Interviewer: The target is a DUF2239 family protein from Rhodanobacteraceae.

Target sequence: MTNPSQKTAVQTTDSLAPARLQQVSRNVTMLPRHWEWLALQSRSASGTLRLLIDDARRDRDGAHRVRESKEKCYQFMRDMAGNRPHFEEAIRALFAANAALFHEKIALWPAAIREEISILSAPVWASVTEAESGS

Starting minibinder: MEEEEEEAEEALRAAMREMWEALSKIKRYMNEKIKAMRERARGDEEAMRKLERLQARVDEEFDEIADEILRFRSEIIREIREIFRQ

Modelled complex:
């Protein structure tokens, strides 16, 4: 039930795809090299584009979540721990997404402060883990 | 039952987020006011020393409040889990 069935099914089975009831078609103009590249992919042009768009959205949404996490964590640290040792080093590590250095620099801060920081900063470190496994 | 327990814990986490956010905002306000007083007291060493002590006292009180918030969360989490232990 692979490519030959799908090729034949393009004529008959498009109406059977559940996601088809939620899909919308539009005409798009792209350069010839874009269509040539899409034709070389293992999936259909539409399937390839959906994957690329979903990946780009996930990356953008993830980057937004990470940026928001960094800002909220920074604001909390500035307000609640701005007088602590290594504060500026911890901030630099946070924005660099360097988890090891960050946790080293806040290690001696009050436990309640560190626990809230852990919650606020969690999205920052999850994105690094995803980027490393996605490579 | 486990789903209801998780909902209760999520609601607690949301409430704690609001509490931490409010605490941080209040401390920021106090930090800004003390900073403004220090600017006006520039050149007056006795006033500056008094304002430094005030800032240290504020820092201590907010650290104590942070400890209380952590204890409160721990206590409520324990009670939530006890309710659903059945």
């Amino acid at each position: 039930m692979t490519n030959p069935s799908q090729k034949t099914a393009v004529q008959t089975t498009d109406s059977l795809a559940p996601a088809r009831l939620q899909q919308v078609s539009r005409n798009v103009t792209m350069l010839p090299r874009h269509w040539e590249w899409l034709a070389l992919q293992s999936r259909s042009a539409s399937g390839t584009l959906r994957l690329l768009i979903d990946d780009a959205r996930r990356d953008r949404d993830g980057a937004h979540r990470v940026r928001e996490s960094k800002e909220k964590c920074y604001q909390f640290m500035r307000d609640m721990a701005g007088n602590r040792p290594h504060f500026e080093e911890a901030i630099r590590a946070l924005f660099a997404a360097n988890a090891a250095l960050f946790h080293e620099k806040i290690a001696l801060w009050p436990a309640a402060i560190r626990e809230e920081i852990s919650i606020l900063s969690a999205p920052v470190w999850a994105s690094v883990t995803e980027a490393e496994s996605g490579s | 039952m486990e789903e209801e327990e998780e909902e209760a814990e999520e609601a607690l986490r949301a409430a704690m987020r609001e509490m931490w956010e409010a605490l941080s905002k209040i401390k920021r306000y106090m930090n800004e006011k003390i900073k403004a007083m220090r600017e006006r007291a520039r050149g007056d060493e006795e006033a500056m020393r008094k304002l430094e002590r005030l800032q240290a006292r504020v820092d201590e009180e907010f650290d104590e409040i942070a400890d209380e918030i952590l204890r409160f969360r721990s206590e409520i989490i324990r009670e939530i889990r006890e309710i659903f232990r059945q």

Designer: All structures here, and all judgments of whether a change strengthens, weakens or preserves binding, are computed rather than measured.

Interviewer: What happens when the binder takes K27->E, R28->A, D59->Y and L70->H?

Designer: The modelled interaction gets much weaker, with no reliable placement on the target. Originally, K27 rests against target M80, R28 forms a salt bridge with target D79, D59 hydrogen-bonds to target N83, and L70 lies against target A112 and E115. Removing positive charges near an aspartate may contribute, but no replacement is isolated.

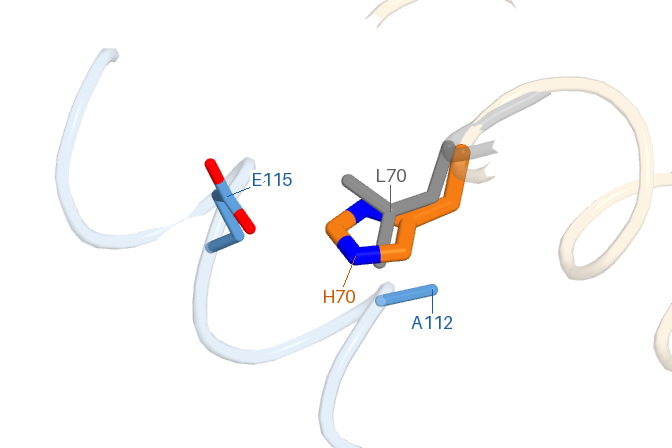
Binder L70->H is overlaid on the earlier pose near target A112 and E115, with the old side chain gray, the new orange and target residues blue. The close-ups each come from a single predicted structure, whose polar contacts are dashed; the description keeps to bonds found in a majority of the models.

Interviewer: How about R17->L, N31->G and A66->R?

Designer: These are predicted to be very damaging, leaving the pose uncertain. R17 has no consistent partner, N31 grazes target D79, and A66 grazes target A112 and I113. Such light contacts explain little, though glycine could destabilize the first helix and arginine could crowd the interface.

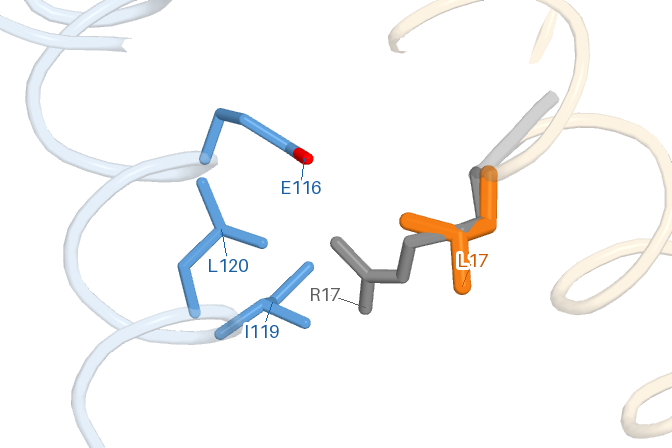
Binder R17->L is overlaid on the earlier pose near target E116, I119 and L120.

Interviewer: And K27->Q, D59->A and D67->E?

Designer: The predicted effect is negative, and the binder cannot be placed with confidence. Alanine cannot make D59's hydrogen bond to target N83, and glutamine has less hydrocarbon than lysine to lay against target M80. Either might matter, while D67 only brushes target A112.

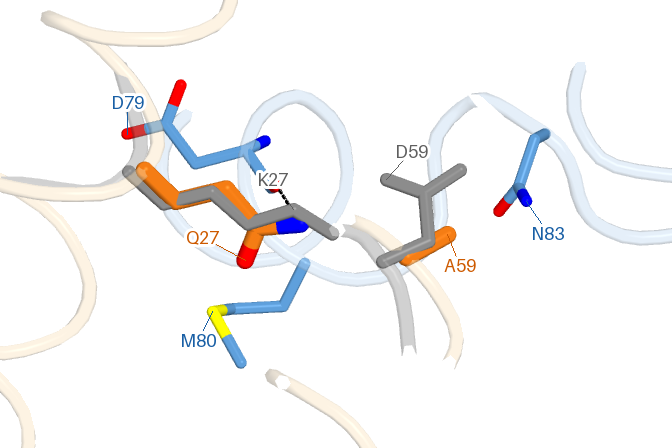
Binder K27->Q and D59->A appear with target D79, M80 and N83.

Interviewer: What do N31->D, D63->E, A66->G and R73->I do?

Designer: They are expected to hurt badly, and no dependable pose emerges. Isoleucine cannot keep R73's salt bridge to target E115, and glutamate lengthens the side chain that pairs with target R84. Position 31 also gains an acid near target D79, while glycine may loosen the second helix.

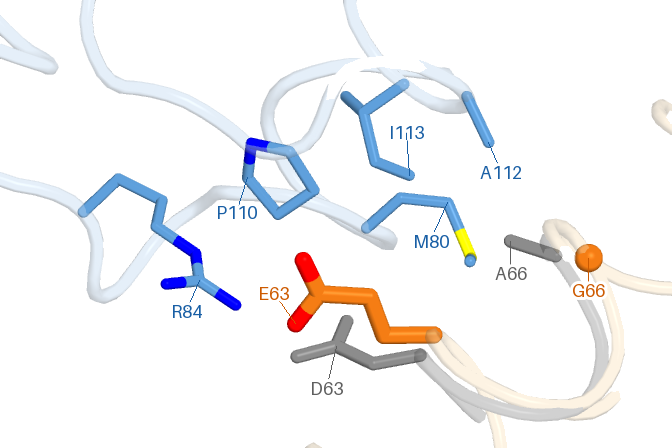
Binder D63->E and A66->G are overlaid on the earlier pose near target R84, P110, A112 and I113.

Interviewer: The next trial has R17->S, S24->F and R28->K.

Designer: That set is predicted to be very harmful, with the binding arrangement unresolved. S24 hydrogen-bonds to target D79, and a phenyl ring may not fit there. Lysine keeps R28's charge, though perhaps not its geometry against the same aspartate.

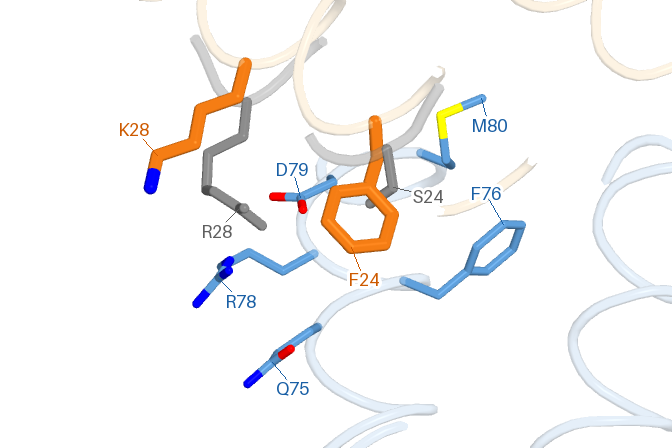
Binder S24->F and R28->K appear with target F76, R78, D79 and M80.

Interviewer: What about K27->R, D59->K, D63->F and R73->V?

Designer: The modelled interaction weakens sharply, without a trustworthy pose. Phenylalanine and valine cannot sustain the salt bridges to target R84 and E115, and the residues facing target M80 and N83 change too. Lost charge pairing is a plausible cause.

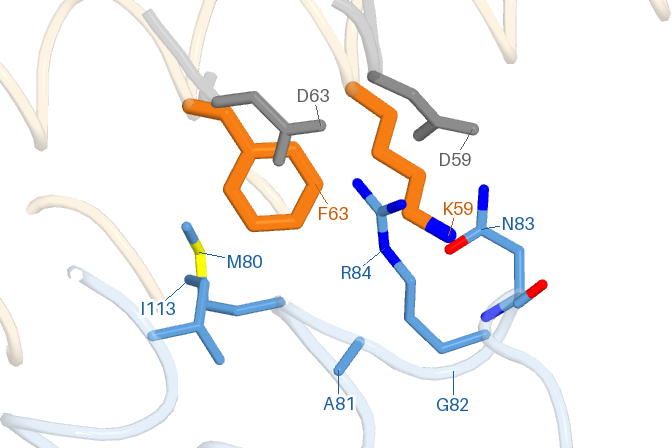
Binder D63->F and D59->K are overlaid on the earlier pose near target M80, N83 and R84.

Interviewer: What does S24->A do alone?

Designer: It is expected to help, and the variant becomes the working design. Serine's hydrogen bond to target D79 gives way to alanine sitting against target M80. A small nonpolar group probably suits that methionine, and alanine also favors a helix.

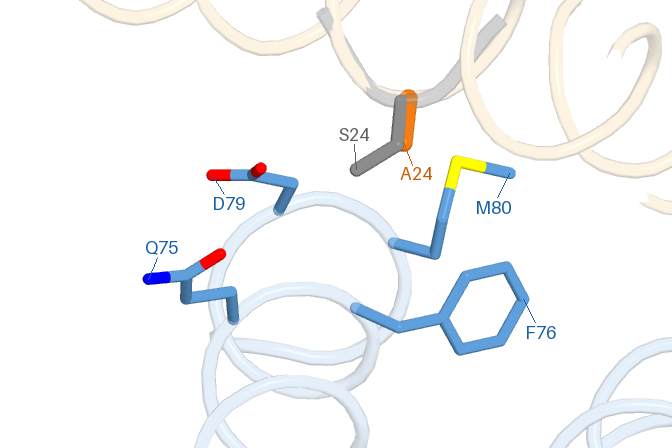
Binder S24->A appears with target F76, D79 and M80.

Interviewer: Then come W20->F, D67->E, L70->A and I76->K.

Designer: The modelled interaction gets stronger, so all four join the working design. F20 keeps tryptophan's contact with target F76 and E116, but loses the hydrogen bond to E116 and the contact with target A112. A70 still meets A112 but leaves target E115. E67 skims A112 as before, and position 76 of the binder has no regular partner. Meanwhile, binder R73 gains a salt bridge to E116. Smaller neighbors may make room for it, though the credit belongs to the set.

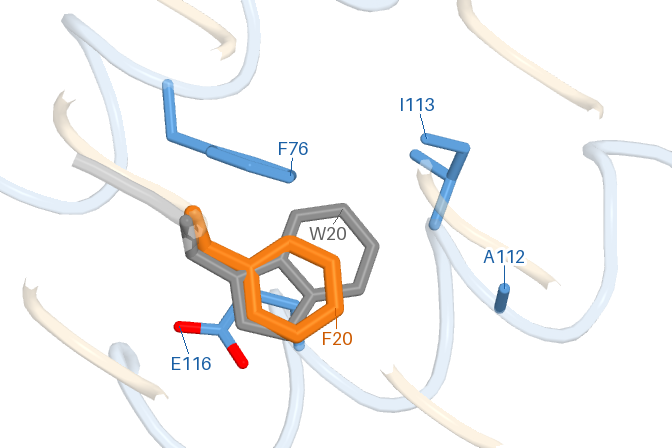
Binder W20->F appears with target F76, A112, I113 and E116.

Interviewer: How do K27->R, Q55->N and D59->N fare?

Designer: They are predicted to be harmful. R27 preserves lysine's contact with target M80 and its hydrogen bond to that residue's backbone. However, N59 loses the hydrogen bond to target N83, N55 loses glutamine's faint contact there, and binder N31 stops bonding to the backbone of target D79. A charged aspartate may be the better acceptor for N83.

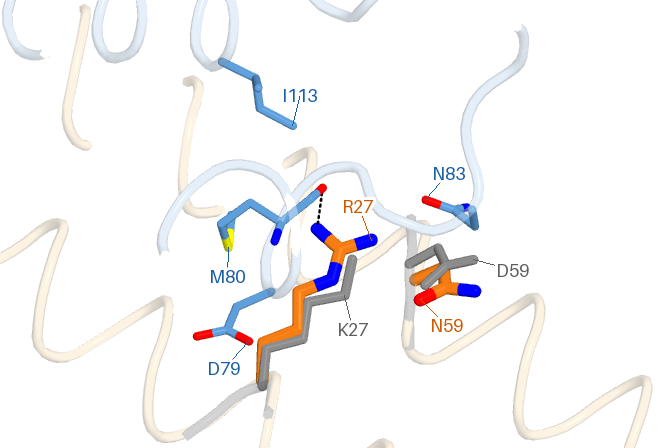
Binder K27->R and D59->N appear with target D79, M80 and N83.

Interviewer: And L23->V, E67->I and A70->Y?

Designer: The predicted effect is strongly negative. The shorter V23 no longer reaches target M80, and I67 still only grazes target A112. Y70 extends from A112 to target E115, while binder R73 loses its salt bridge to E115. The ring may be displacing that arginine.

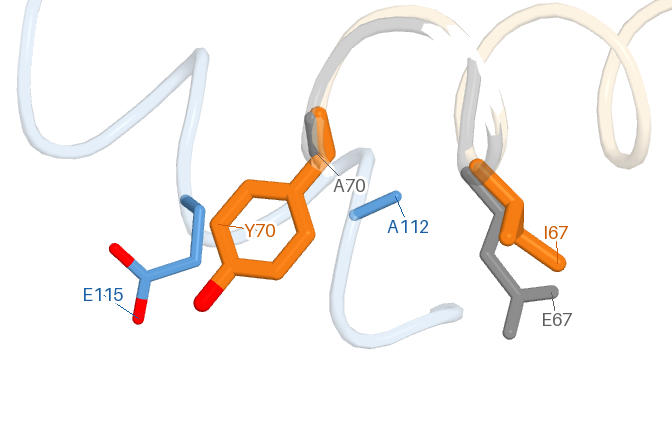
Binder A70->Y and E67->I appear with target A112 and E115.

Interviewer: What about M19->K?

Designer: It is predicted to be harmless, with about the same result, and the working design keeps methionine. Neither side chain consistently touches the target, which probably explains the indifference.

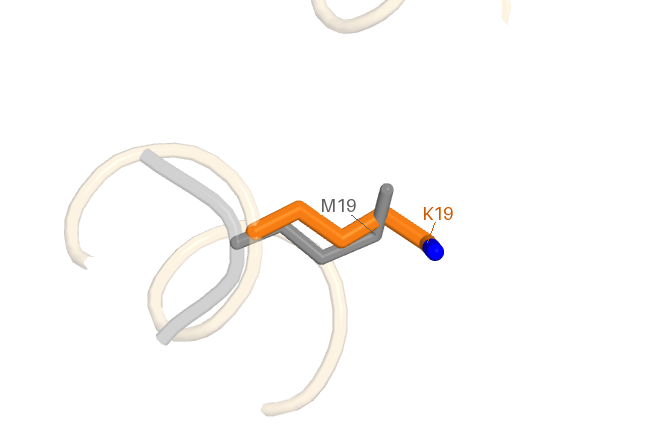
Binder M19->K appears with no target residue close enough to draw.

Interviewer: Next are N31->D, A56->R, D63->E and R71->Q.

Designer: The modelled interaction gets far weaker. Aspartate 31 loses the hydrogen bond to target D79's backbone, plausibly because it lacks asparagine's donor group. E63 rests on target P110 instead of pairing with target R84, so matching the charge does not preserve the bridge here. Binder K27 switches its backbone bond from target M80 to D79, and binder E67 settles against target A112. Positions 56 and 71 make no lasting contact.

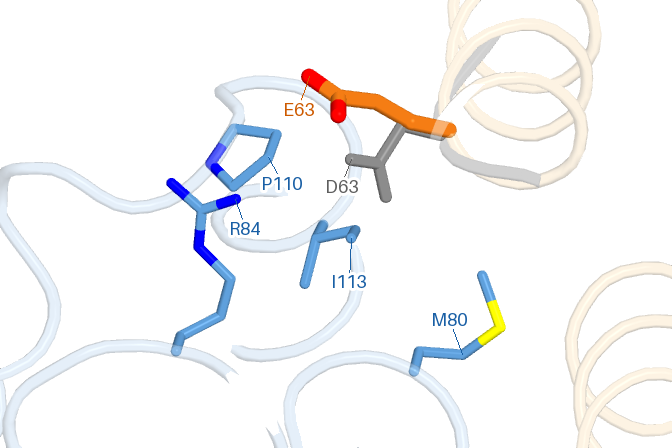
Binder D63->E appears with target M80, R84, P110 and I113.

Interviewer: What does S74->R do by itself?

Designer: It is predicted to be tolerated, with no clear gain, so the working design stays. Serine hardly reaches target E115, whereas arginine forms a salt bridge with it, and binder E67 leans onto target A112. Competition from water may limit the bridge's value.

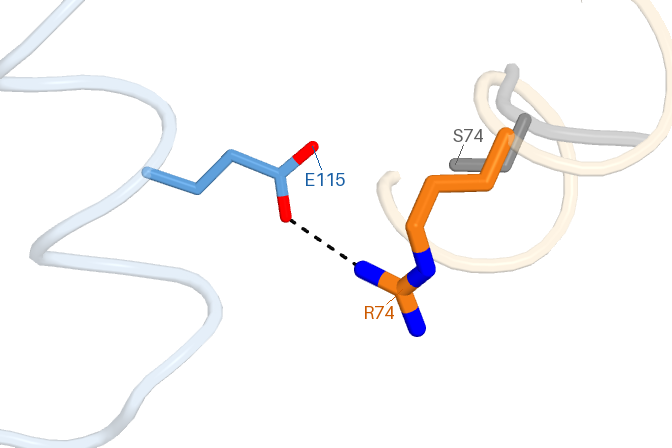
Binder S74->R appears with target E115.

Interviewer: How about A24->I, R28->I and Q55->K?

Designer: These are expected to hurt severely, and the pose becomes unreliable. Branched isoleucine may be too large where A24 meets target M80. Losing R28 removes a positive charge beside target D79, although it also relieves possible repulsion from target R78. Q55 only brushes target N83.

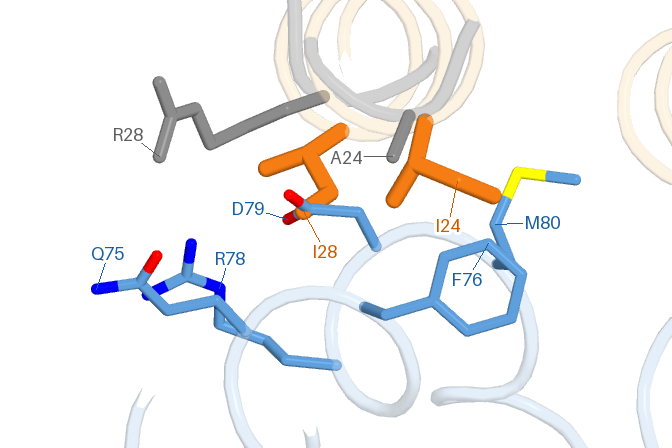
Binder A24->I and R28->I are overlaid on the earlier pose near target F76, R78, D79 and M80.

Interviewer: And A24->N, K27->V, R28->K and D59->N?

Designer: The combination is predicted to be highly damaging, with no convincing placement. Asparagine puts a larger, polar group beside target M80, and valine cannot make K27's hydrogen bond to the M80 backbone. The partners of target D79 and N83 also change, so the cause stays open.

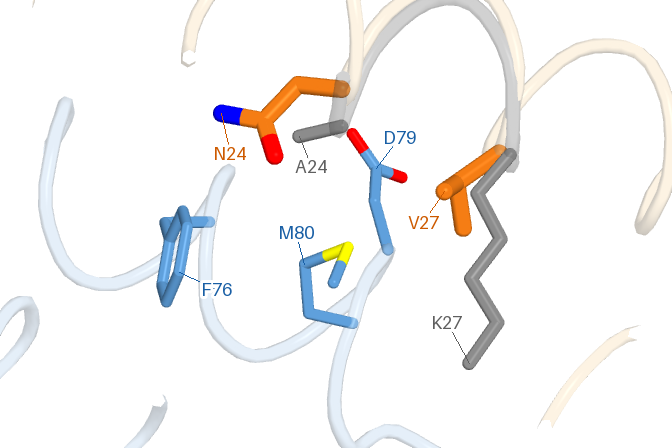
Binder A24->N and K27->V are overlaid on the earlier pose near target F76, D79 and M80.

Interviewer: What happens with I69->L, S74->R and R78->A in the binder?

Designer: They are predicted to be advantageous, and all enter the working design. R74 again bridges to target E115, and binder A24 gains contact with target F76. Positions 69 and 78 have no stable target contact before or after. Since S74->R alone changes little, they probably contribute indirectly, perhaps through helix packing.

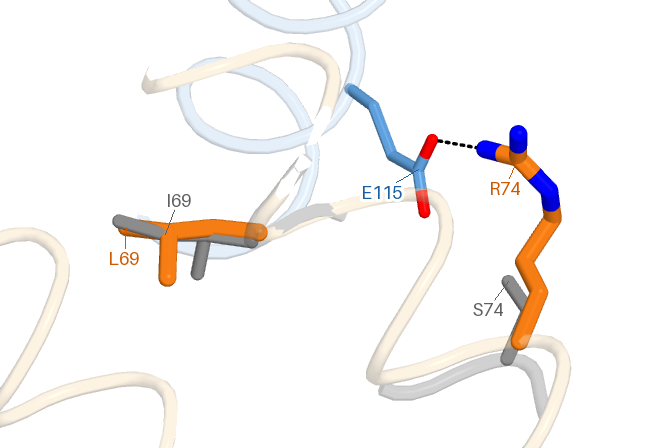
Binder S74->R and I69->L appear with target E115.

Interviewer: What about F20->S, F62->I and R74->K?

Designer: The predicted effect is heavily negative, and the pose is in doubt. Serine removes the ring lying against target F76 and E116, a likely cost. F62 only skims target M80, and lysine keeps the charge that pairs with target E115, but neither replacement can be cleared.

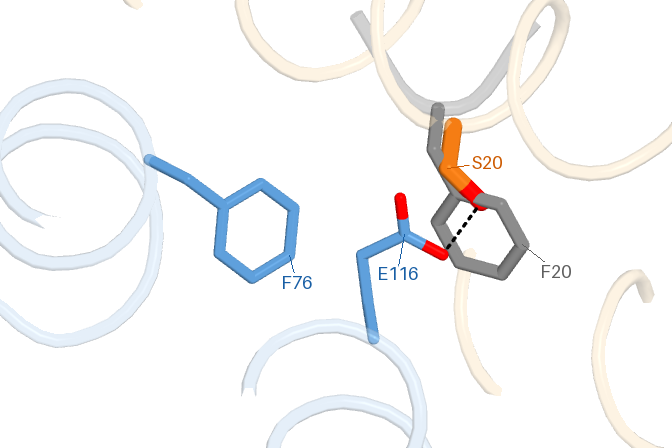
Binder F20->S appears with target F76 and E116.

Interviewer: Which design comes out best overall?

Designer: The one carrying W20->F, S24->A, D67->E, I69->L, L70->A, S74->R, I76->K and R78->A. Its modelled interaction is far stronger than the starting design's, and its interface is confidently predicted.

Final sequence: MEEEEEEAEEALRAAMREMFEALAKIKRYMNEKIKAMRERARGDEEAMRKLERLQARVDEEFDEIAEELARFRREKIAEIREIFRQ

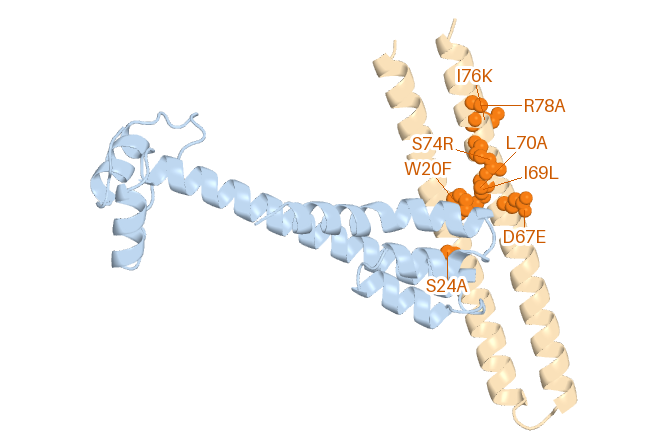
The final complex shows the target in pale blue, the binder in pale orange and the changed side chains as orange spheres.

Interviewer: What does this target want from a binder?

Designer: The predictions favor nonpolar cover for target F76 and M80 from the binder's first helix: an aromatic ring at 20, leucine at 23 and a small alanine at 24. Around these, binder K27 and N31 donate hydrogen bonds to the backbone of target M80 and D79, while binder R28 and R17 rest against target D79 and I119.

On the second helix, they favor aspartates at 59 and 63 for target N83 and R84, a small residue at 70, and arginine at 73 for target E115 and E116. Arginine at 74 also pairs with E115, but offers no clear predicted gain alone.

They argue against bulk at 24, a large ring at 70, shortening 23, stripping the ring from 20, an acid at 31, and disturbing D59, D63 or R73. These warnings come from combined replacements, so each remains an inference.